The target was a hemerythrin-like domain-containing protein from Cyanophyceae, and the sequence used here may be only one domain of it. Hemerythrin-like domains are typically helical bundles, and many bind iron. The binder was a minibinder, a small protein of 85 residues that met the target with two helices. Every structure and every binding effect described here was computed; none was measured in a laboratory.

Target sequence: MVATLDDTKRSAIAMEIADLKALQELLIATEEKLQPAVSGDTEISDRLNDFIRDDRENLAVIQEVLAKFDGGSVQPRDNIRQYIDQVNRLMDGTELTLYQKVSAYERIKHQAVMTGLIVHKASQVVGEDVKEAIGSLNQVNFKNRAHQEQLKGVMEVLGTRELTGKDPDQSVWARTQDAVAAVRGMFEGLTQ

Starting binder sequence: SRALDLEIRELSQKIEMMDKAIAGLRGMLRDLEAQYRQAERDGDEDARADALRTIRYLRSEMAGFIAQRDRVVQRRAEVRARRAQ

Predicted starting complex, target first:
């Protein structure tokens, strides 16, 4: 076994974590931009405040991991930087409706979930020191998946409102189904 | 032994997150049971039937989540037994 091969793979993993950090920063910035637009809906506004709080905690965890993993000078890859620039233009512009902006925000969550999954899976095969260094990212991955599932309910409300001027069916049944789906998503994130 | 300690820590984090999620559903179940009792007092048969259907659904889904959580607890017990050797 050649030691330099492990160094190359470790550098690639560090770049994935830098991508995750950049995506996490984008999540917070996007959430802050969306807050004024949802301030008239207490339930959605409270949900977004919870996401902001969690995402700031997640960012701190990611920064701690990067510090252990070789400083924090590693930059996100070009495709992630281009994606971030695209999202910022859409969020700052007036081309998208509120529902469409929240839909784009949900896709940021998806990208963060997949990036976190890849880092987690890679850590299982490269050595115990790496696995230990990134172990705290498990909570980041869990929260992002849970947020993604909870965001489906927010999109249902905003999308229905945009199309019809009315809120969707808020029956006890529908709300309970949404809560169960959110927990299922959280559990799926834990088992991957 | 370090590998086993890391696995125990990871499993414990999973259990904590699972327990928090299940606790949220238990709170929802308590609220549904209160709504069911209110519908009974009001004689609102549609609300009572809807609450009962929803309670049954939530209990069934919670049982599945609890079973998943219990498997992780069992796995942690197995790892702890190996560590003690």
């Amino acid at each position: 076994m050649v030691a330099t091969l492990d160094d190359t793979k470790r550098s690639a993993i560090a770049m994935e974590i830098a991508d995750l950090k950049a995506l996490q920063e984008l999540l917070i910035a996007t959430e802050e931009k969306l807050q004024p637009a949802v301030s008239g809906d207490t339930e959605i506004s409270d949900r977004l405040n919870d996401f902001i709080r969690d995402d700031r905690e997640n960012l701190a965890v990611i920064q701690e991991v990067l510090a252990k993993f070789d400083g924090g000078s590693v930059q996100p890859r070009d495709n992630i930087r281009q994606y971030i620039d695209q999202v910022n233009r859409l969020m700052d512009g007036t081309e998208l409706t509120l529902y469409q902006k929240v839909s784009a925000y949900e896709r940021i969550k998806h990208q963060a979930v997949m990036t976190g999954l890849i880092v987690h899976k890679a850590s299982q095969v490269v050595g115990e020191d790496v696995k230990e260094a990134i172990g705290s990212l498990n909570q980041v991955n869990f929260k992002n998946r849970a947020h993604q599932e909870q965001l489906k309910g927010v999109m249902e409300v905003l999308g229905t409102r945009e199309l019809t001027g009315k809120d969707p069916d808020q029956s006890v049944w529908a709300r309970t189904q949404d809560a169960v789906a959110a927990v299922r998503g959280m559990f799926e994130g834990l088992t991957q | 032994s370090r590998a086993l300690d890391l696995e125990i820590r990871e499993l414990s984090q999973k259990i904590e997150m699972m327990d928090k999620a299940i606790a949220g559903l238990r709170g929802m179940l308590r609220d549904l049971e209160a709504q069911y009792r209110q519908a009974e007092r009001d004689g609102d048969e549609d609300a009572r039937a809807d609450a009962l259907r929803t309670i049954r659904y939530l209990r069934s889904e919670m049982a599945g989540f609890i079973a998943q959580r219990d498997r992780v607890v069992q796995r942690r017990a197995e790892v702890r037994a190996r560590r003690a050797q």

The site was a helical surface with two characters. One part, running from H120 through E128, D129, K131, E132, G135 and N138, was largely polar and charged. The other was greasier: F142 and A146, then V172, W173, T176, V180, V183, F187 and L190, with the charged R184 among them.

The starting binder laid its first helix across both parts. Near one end, its R2 formed salt bridges with the target's D129 and E132. Further along, K14, M17, M18, A21, I22, L25 and M28 met the greasy surface. The second helix added R53, T54 and Y57 around W173, E61 in a salt bridge with R184, and F65 against V180, V183, R184 and F187. Each variant below was compared with the incumbent, meaning the best design up to that point.

The first variant carried three mutations: E10M, L58A and F65Y. It was predicted to impair binding severely, so the starting design remained the incumbent. Before the change, binder E10 only grazed H120, K131 and N138, L58 packed against T176, and F65 covered V180, V183, R184 and F187. The modelled complex was too uncertain to supply new contacts. One possible cause is that tyrosine brought a polar hydroxyl to a greasy contact, but the three mutations cannot be separated.

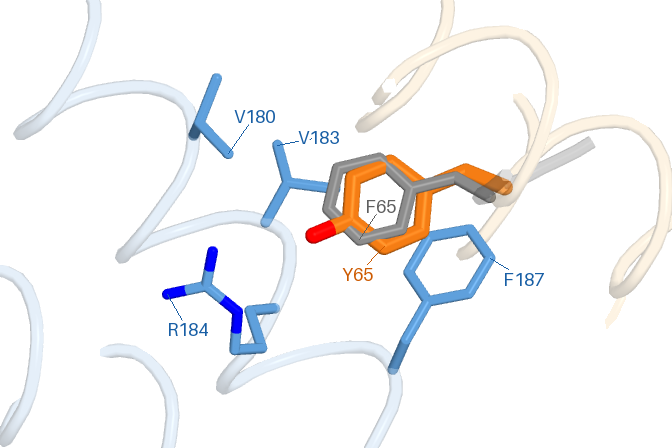
Close-up of F65Y, with the old side chain in gray, the new one in orange and target residues V180, V183, R184 and F187 in blue. Here and below, any dashes link polar atoms that lie close in one sampled model; the text follows the consensus of the predictions, so the two can differ.

The next variant had a single mutation, A21L, in the middle of the first helix. It was superior by the score and became the new incumbent. The original alanine touched only V183 of the target; leucine reached F142, V183, M186 and F187. The likely reason is size: a larger nonpolar side chain covered more of a nonpolar surface. Elsewhere, R9 gained a side-chain hydrogen bond to the backbone of K131, and Q13 gained hydrogen bonds to N138 and to the backbone of G135.

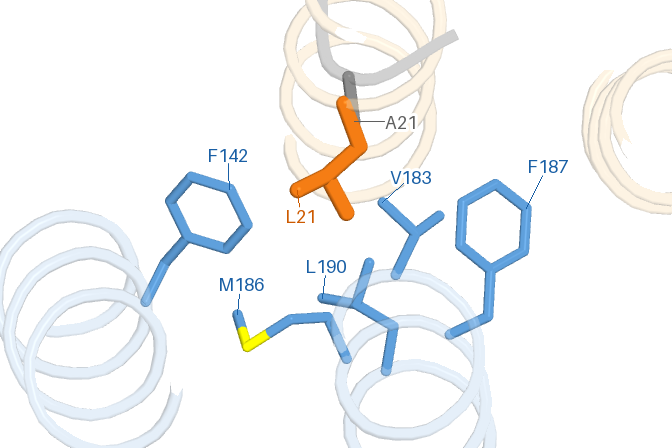
Close-up of A21L with target residues F142, V183, M186, F187 and L190.

E10Q was then tried alone, on the first helix where it passed the polar part of the site. Predicted affinity decreased, and the incumbent stayed. In the incumbent, E10 formed a salt bridge with the target's K131. Glutamine still lay against K131 but, being uncharged, could not form that salt bridge, which probably explains part of the loss. The new hydrogen bonds from R9 to the backbone of K131 and from Q13 to the backbone of G135 also vanished.

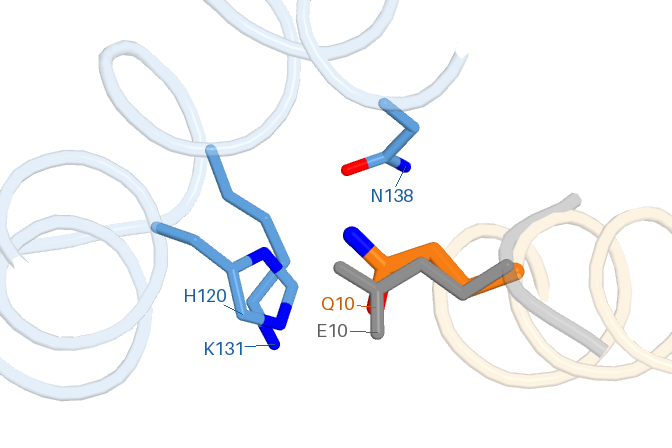
Close-up of E10Q with target residues H120, K131 and N138.

Another variant combined E10D, L25I and F65R. It underperformed the incumbent by a wide margin in silico and was set aside. The incumbent had E10 paired with K131, L25 packed on A179 and V183, and F65 on its four-residue patch. No trustworthy placement emerged for the variant, so its contacts could not be read. Arginine at position 65 would have put a positive charge beside the target's R184, a plausible source of trouble, though the other two mutations may have contributed.

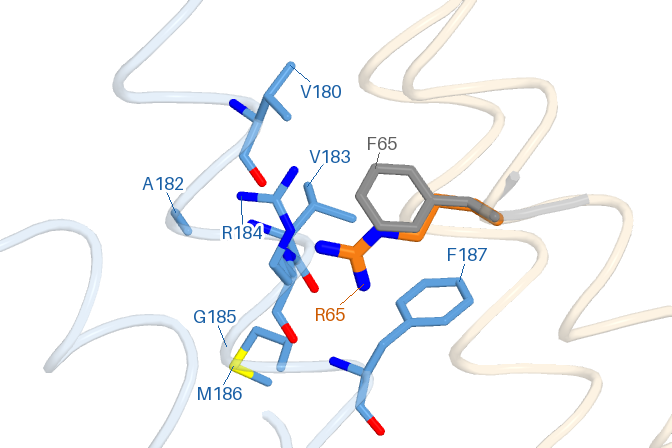
Close-up of F65R, with the variant laid onto the earlier design's pose, near target residues V180, A182, V183, R184, G185, M186 and F187.

Attention moved to the start of the first helix with R2Y and A3N. This variant was predicted to impair binding, and the incumbent was kept. R2 had packed on E128 and D129 and formed salt bridges with D129 and E132. Tyrosine kept contact with E128 and made a hydrogen bond to E132, but an uncharged side chain could not replace the salt bridges, a likely cost. Position 3 grazed E128 before and after. Contacts from L6 to E132, and from R9 and Q13 to the target's backbone, were also lost.

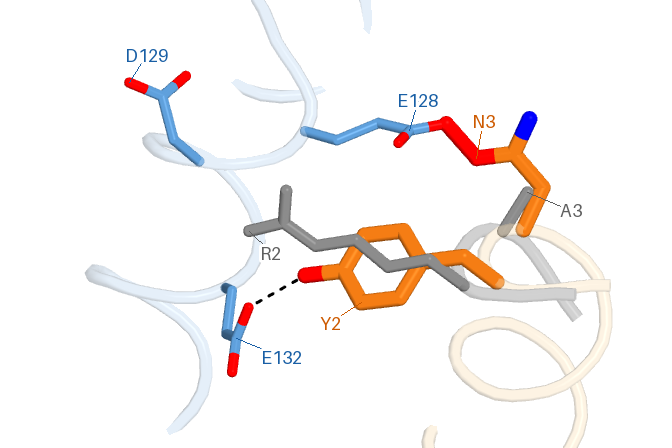
Close-up of R2Y and A3N with target residues E128, D129 and E132.

A3H and Q13L came next, as a pair. The variant was inferior by the score, leaving the incumbent in place. Histidine at position 3 gained something: it packed on E128, and its backbone formed a hydrogen bond there. Q13, however, had made hydrogen bonds to N138 and to the backbone of G135, and leucine held no lasting contact with the target. A nonpolar side chain cannot make such bonds, so Q13L probably did harm, but the pair was never split.

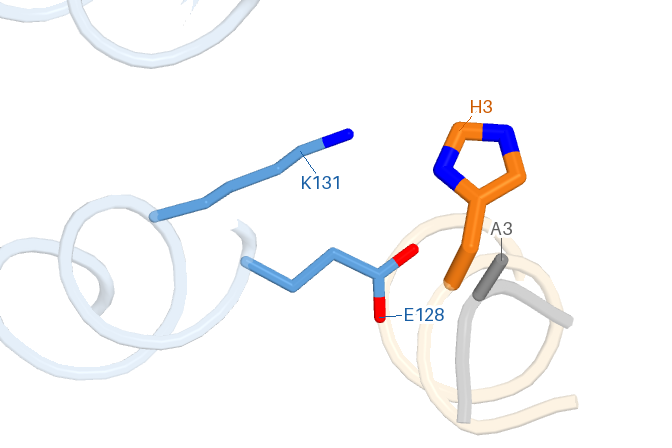
Close-up of A3H with target residues E128 and K131.

The following variant carried L6A, M28Y and T54A. Predicted affinity decreased, and the incumbent was retained. L6 had packed on E128 and E132, while the smaller alanine merely brushed E128. At position 28, tyrosine exchanged methionine's packing on T176 and A179 for packing on T176 and hydrogen bonds to it. A54 lost T54's contact with V172 but kept W173 and T176. D50 gained a hydrogen bond to the backbone of V172, so new hydrogen bonds did not guarantee a better result. The loss of nonpolar contact may have outweighed them, though no single mutation can be blamed.

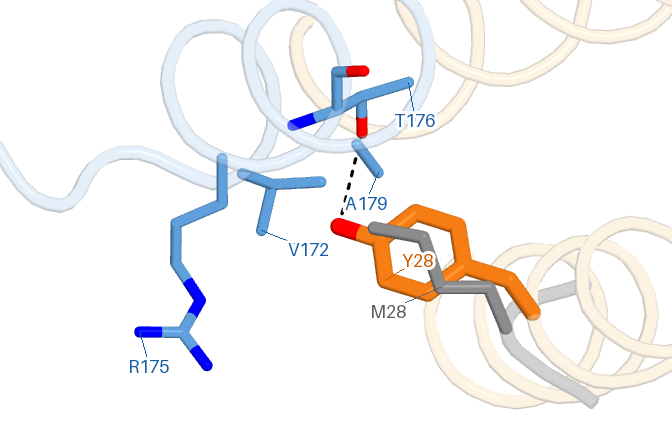
Close-up of M28Y with target residues V172, R175, T176 and A179.

F65L tested position 65 on its own. The variant was far inferior by the score, and the incumbent held. Phenylalanine had packed on V180, V183, R184 and F187; leucine kept only R184 and F187, and the whole predicted pose shifted. Leucine is nonpolar too, so greasiness alone did not seem to be enough; the missing aromatic ring is the likeliest explanation. The shift also cost R2 its salt bridge with D129, and R9 and Q13 their hydrogen bonds to the target's backbone.

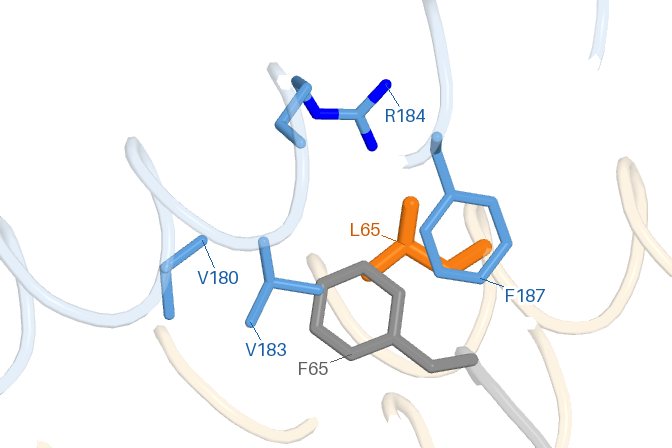
Close-up of F65L with target residues V180, V183, R184 and F187.

Q13N and R53D altered one residue on each helix. Together they underperformed in silico, and the incumbent did not change. Asparagine resembles glutamine but is shorter, which may be why N13 held neither the hydrogen bond to N138 nor the one to the backbone of G135. At position 53, aspartate only skimmed W173, where arginine had packed against it. The salt bridge between E10 and K131 disappeared as well, and the separate effects remain unknown.

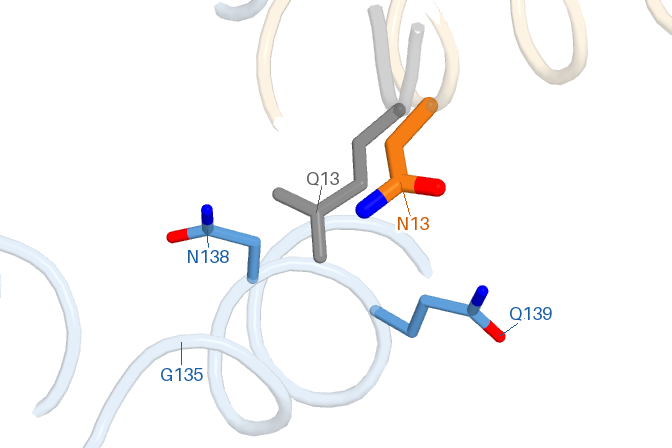
Close-up of Q13N with target residues G135, N138 and Q139.

R2S was paired with R41D. The variant was predicted to impair binding, so the incumbent carried on. Serine, small and uncharged, barely reached E128 and gave up both of R2's salt bridges with D129 and E132. Position 41 had no lasting contact with the target before or after. Suspicion therefore falls on R2S, since the acidic residues opposite had lost their positive partner, but R41D was not tested separately.

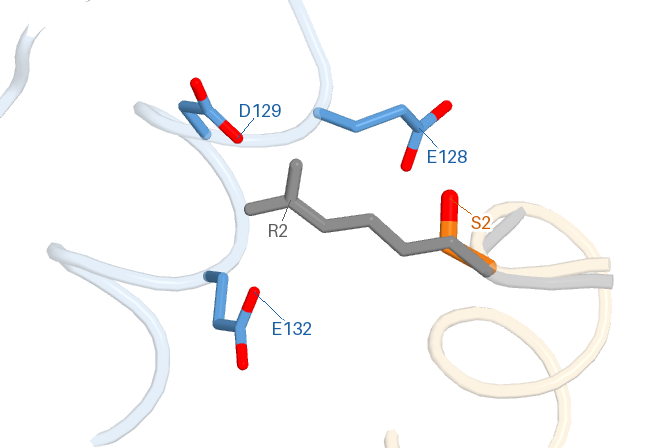
Close-up of R2S with target residues E128, D129 and E132.

The next three mutations all fell on the first helix: M17Q, L21H and L25A. Binding was predicted to be much weaker, and the incumbent survived. M17 had packed on N138, Q139, F142 and L190; L21 on F142, V183, M186 and F187; and L25 on A179 and V183. The model could not settle on a reliable complex for the variant. Two polar replacements and one much smaller one plausibly weakened the greasy center of the interface.

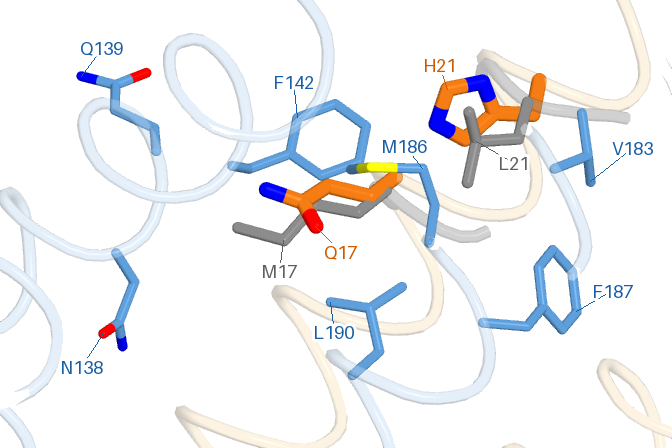
Close-up of L21H and M17Q, with the variant laid onto the earlier design's pose, near target residues N138, Q139, F142, V183, M186, F187 and L190.

M17F, R53W and Y57F were combined in another variant. It outperformed the incumbent in silico and took its place. F17 packed on F142, K143, A146 and L190, and F57 kept all of Y57's neighbors: W173, T176, Q177 and V180. W53 touched W173 only lightly, less than R53 had. Q13 gained packing on N138 and K14 on F142, while the salt bridge between E10 and K131 and the contact between L21 and F142 were lost. A new aromatic ring beside F142 and L190 may have helped, but this variant alone cannot assign the credit.

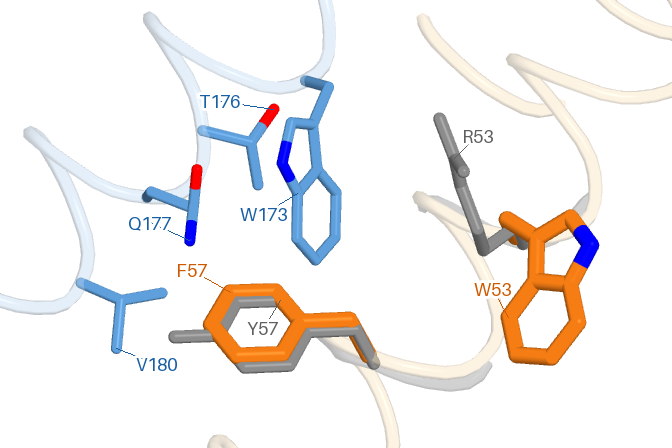
Close-up of Y57F and R53W with target residues W173, T176, Q177 and V180.

From this new incumbent, L6I, E16K and T54I were tried together. Predicted affinity decreased sharply, and the variant was dropped. L6 had packed on E128, K131 and E132, T54 on V172, W173 and T176, and E16 had just touched Q139. After the change, none of the three positions held a lasting contact. The pose shifted, and R2 lost its packing on E128 and D129 along with its salt bridge to D129. The contacts show the damage but not which mutation began it.

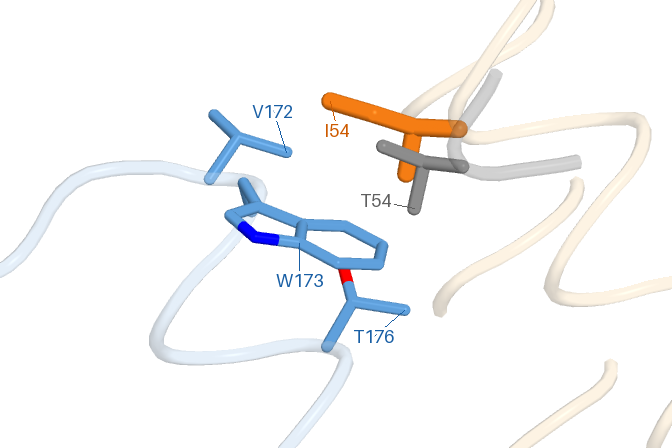
Close-up of T54I with target residues V172, W173 and T176.

F57Y was then joined with V72Y, both on the second helix. The variant was far inferior by the score, and the incumbent remained. F57 had packed on W173, T176, Q177 and V180, whereas V72 had no lasting contact with the target. The predicted complex was too unsure to show what replaced them. Both mutations added a polar hydroxyl, but the contacts do not explain so large a drop.

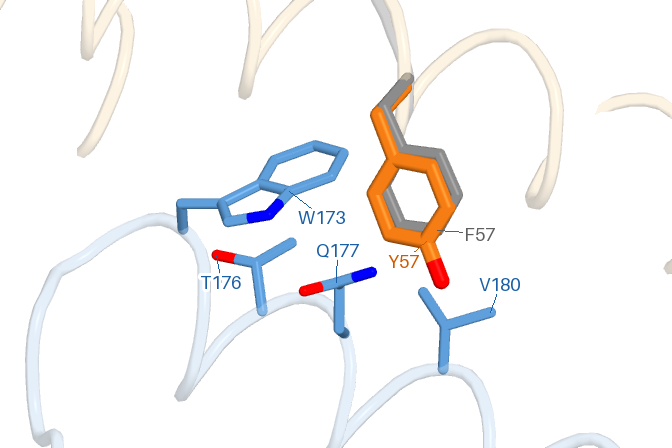
Close-up of F57Y, with the variant laid onto the earlier design's pose, near target residues W173, T176, Q177 and V180.

F17M and F57Y together reversed two of the incumbent's recent changes. The variant was predicted to bind far less well, and the incumbent stood. M17 returned to N138, Q139, F142 and L190, giving up K143 and A146, while Y57 touched the same four residues as F57. E10 regained its salt bridge with K131 and added a hydrogen bond to H120, yet these did not rescue the score. Losing aromatic packing at position 17 may have mattered, but two mutations were in play.

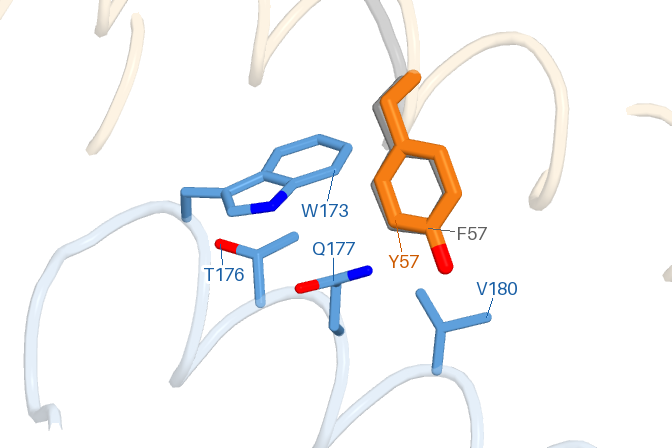
Close-up of F57Y in the variant that also carried F17M, with target residues W173, T176, Q177 and V180.

F57Y was also tried by itself. It was inferior by the score, though by less than the pair with F17M, and the incumbent was unchanged. Y57 again packed on W173, T176, Q177 and V180; the one listed loss was F17's contact with A146. With so little difference in contacts, the best inference is that the added hydroxyl was a burden in a mostly nonpolar pocket. The larger drop for the pair suggests that F17 was useful too.

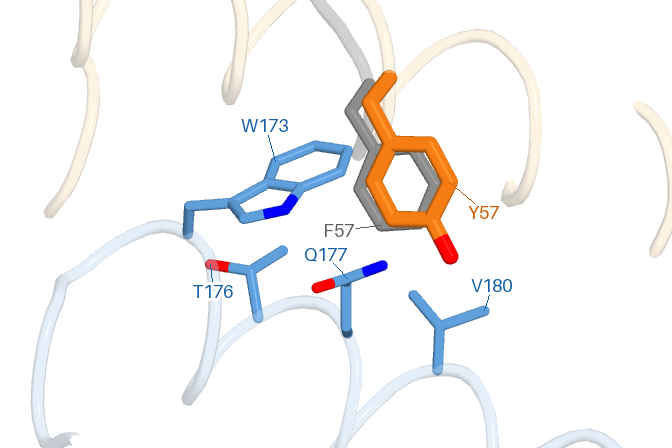
Close-up of F57Y as a single mutation, with target residues W173, T176, Q177 and V180.

W53R and Q68F were paired on the second helix, the first of them restoring the starting residue. Predicted affinity increased, and the variant became the new incumbent. R53 packed on W173 again, where W53 had only brushed it. At position 68, glutamine had packed on F187; phenylalanine kept that contact and added T191. A nonpolar ring plausibly suited F187 better than a polar side chain, but the pair leaves the shares of credit open. F17 lost its contact with A146.

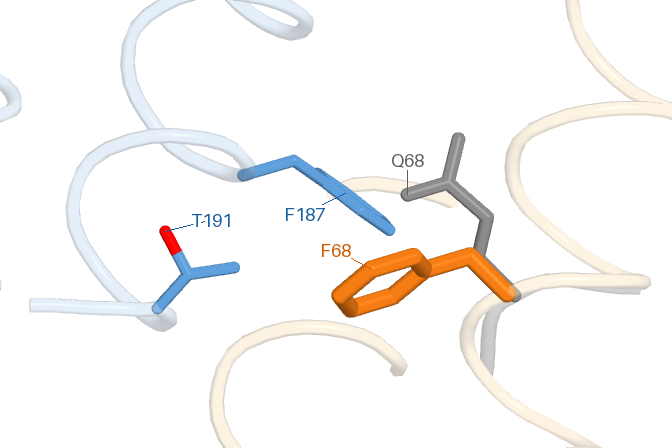
Close-up of Q68F with target residues F187 and T191.

Q35I, D50S and F65K formed another triple variant. It fell far behind the incumbent in silico and was not carried forward. Q35 had only brushed V172, and D50 had lightly touched V172 and W173, while F65 packed on V180, V183, R184 and F187. Again, no dependable complex was predicted. Lysine would have placed a positive charge near R184 in place of a nonpolar ring, a likely problem, though the other mutations also changed.

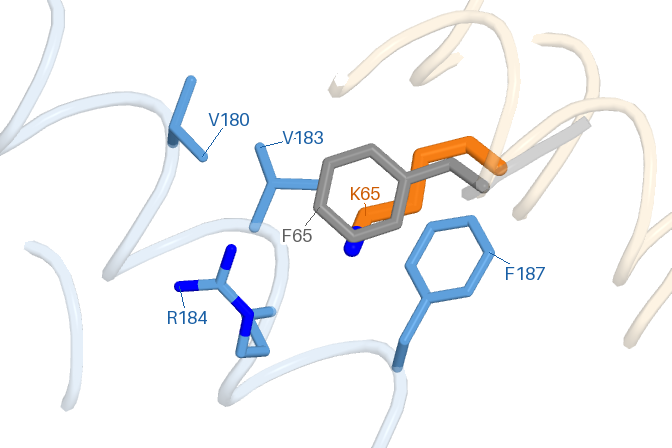
Close-up of F65K, with the variant laid onto the earlier design's pose, near target residues V180, V183, R184 and F187.

That left the incumbent from the W53R and Q68F variant as the best design overall. It differed from the starting binder by M17F, A21L, Y57F and Q68F, and was predicted to bind far better.

Final binder sequence: SRALDLEIRELSQKIEFMDKLIAGLRGMLRDLEAQYRQAERDGDEDARADALRTIRFLRSEMAGFIAFRDRVVQRRAEVRARRAQ

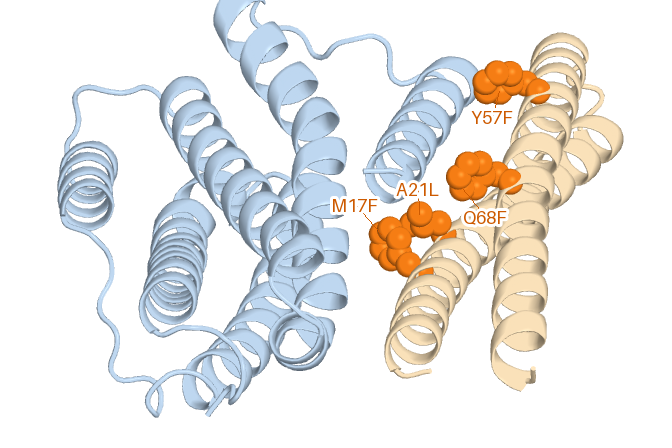
The whole final complex, with the target in pale blue, the binder in pale orange and the side chains that differ from the start as orange spheres.

Taken together, the predictions favored a binder that matched the two characters of this site. Against the greasy part, they favored nonpolar side chains of sufficient size. F65 was the clearest case: leucine alone was much worse, and tyrosine, arginine and lysine each appeared in variants that fell far behind. F57 was favored over tyrosine in a direct test, and L21 over alanine. F17 and F68 arrived in improved variants alongside other mutations, so their support is good but less direct. L25, M28, L58 and T54 also lined this surface, and no variant that changed them improved on its incumbent, though none was tested alone.

Against the polar part, the predictions favored a positive charge at position 2, facing D129 and E132, and a glutamine at position 13, able to hydrogen-bond with N138 and the backbone of G135. L6, beside them, was best left as leucine. All three lessons rest on combined mutations. E10 was better than glutamine when tested alone, but the later improved design did without its salt bridge to K131, so its value may depend on context. R53 suited W173 at least as contact, since aspartate and tryptophan touched it less, but its effect on binding was never isolated.

What the predictions advise avoiding is a polar group or charge in the pocket around V180, V183 and F187, a shrunken side chain where the target offers a broad nonpolar surface, and the loss of R2's positive charge opposite the acidic residues. They also caution against counting hydrogen bonds: several variants gained one and were still predicted to bind less well.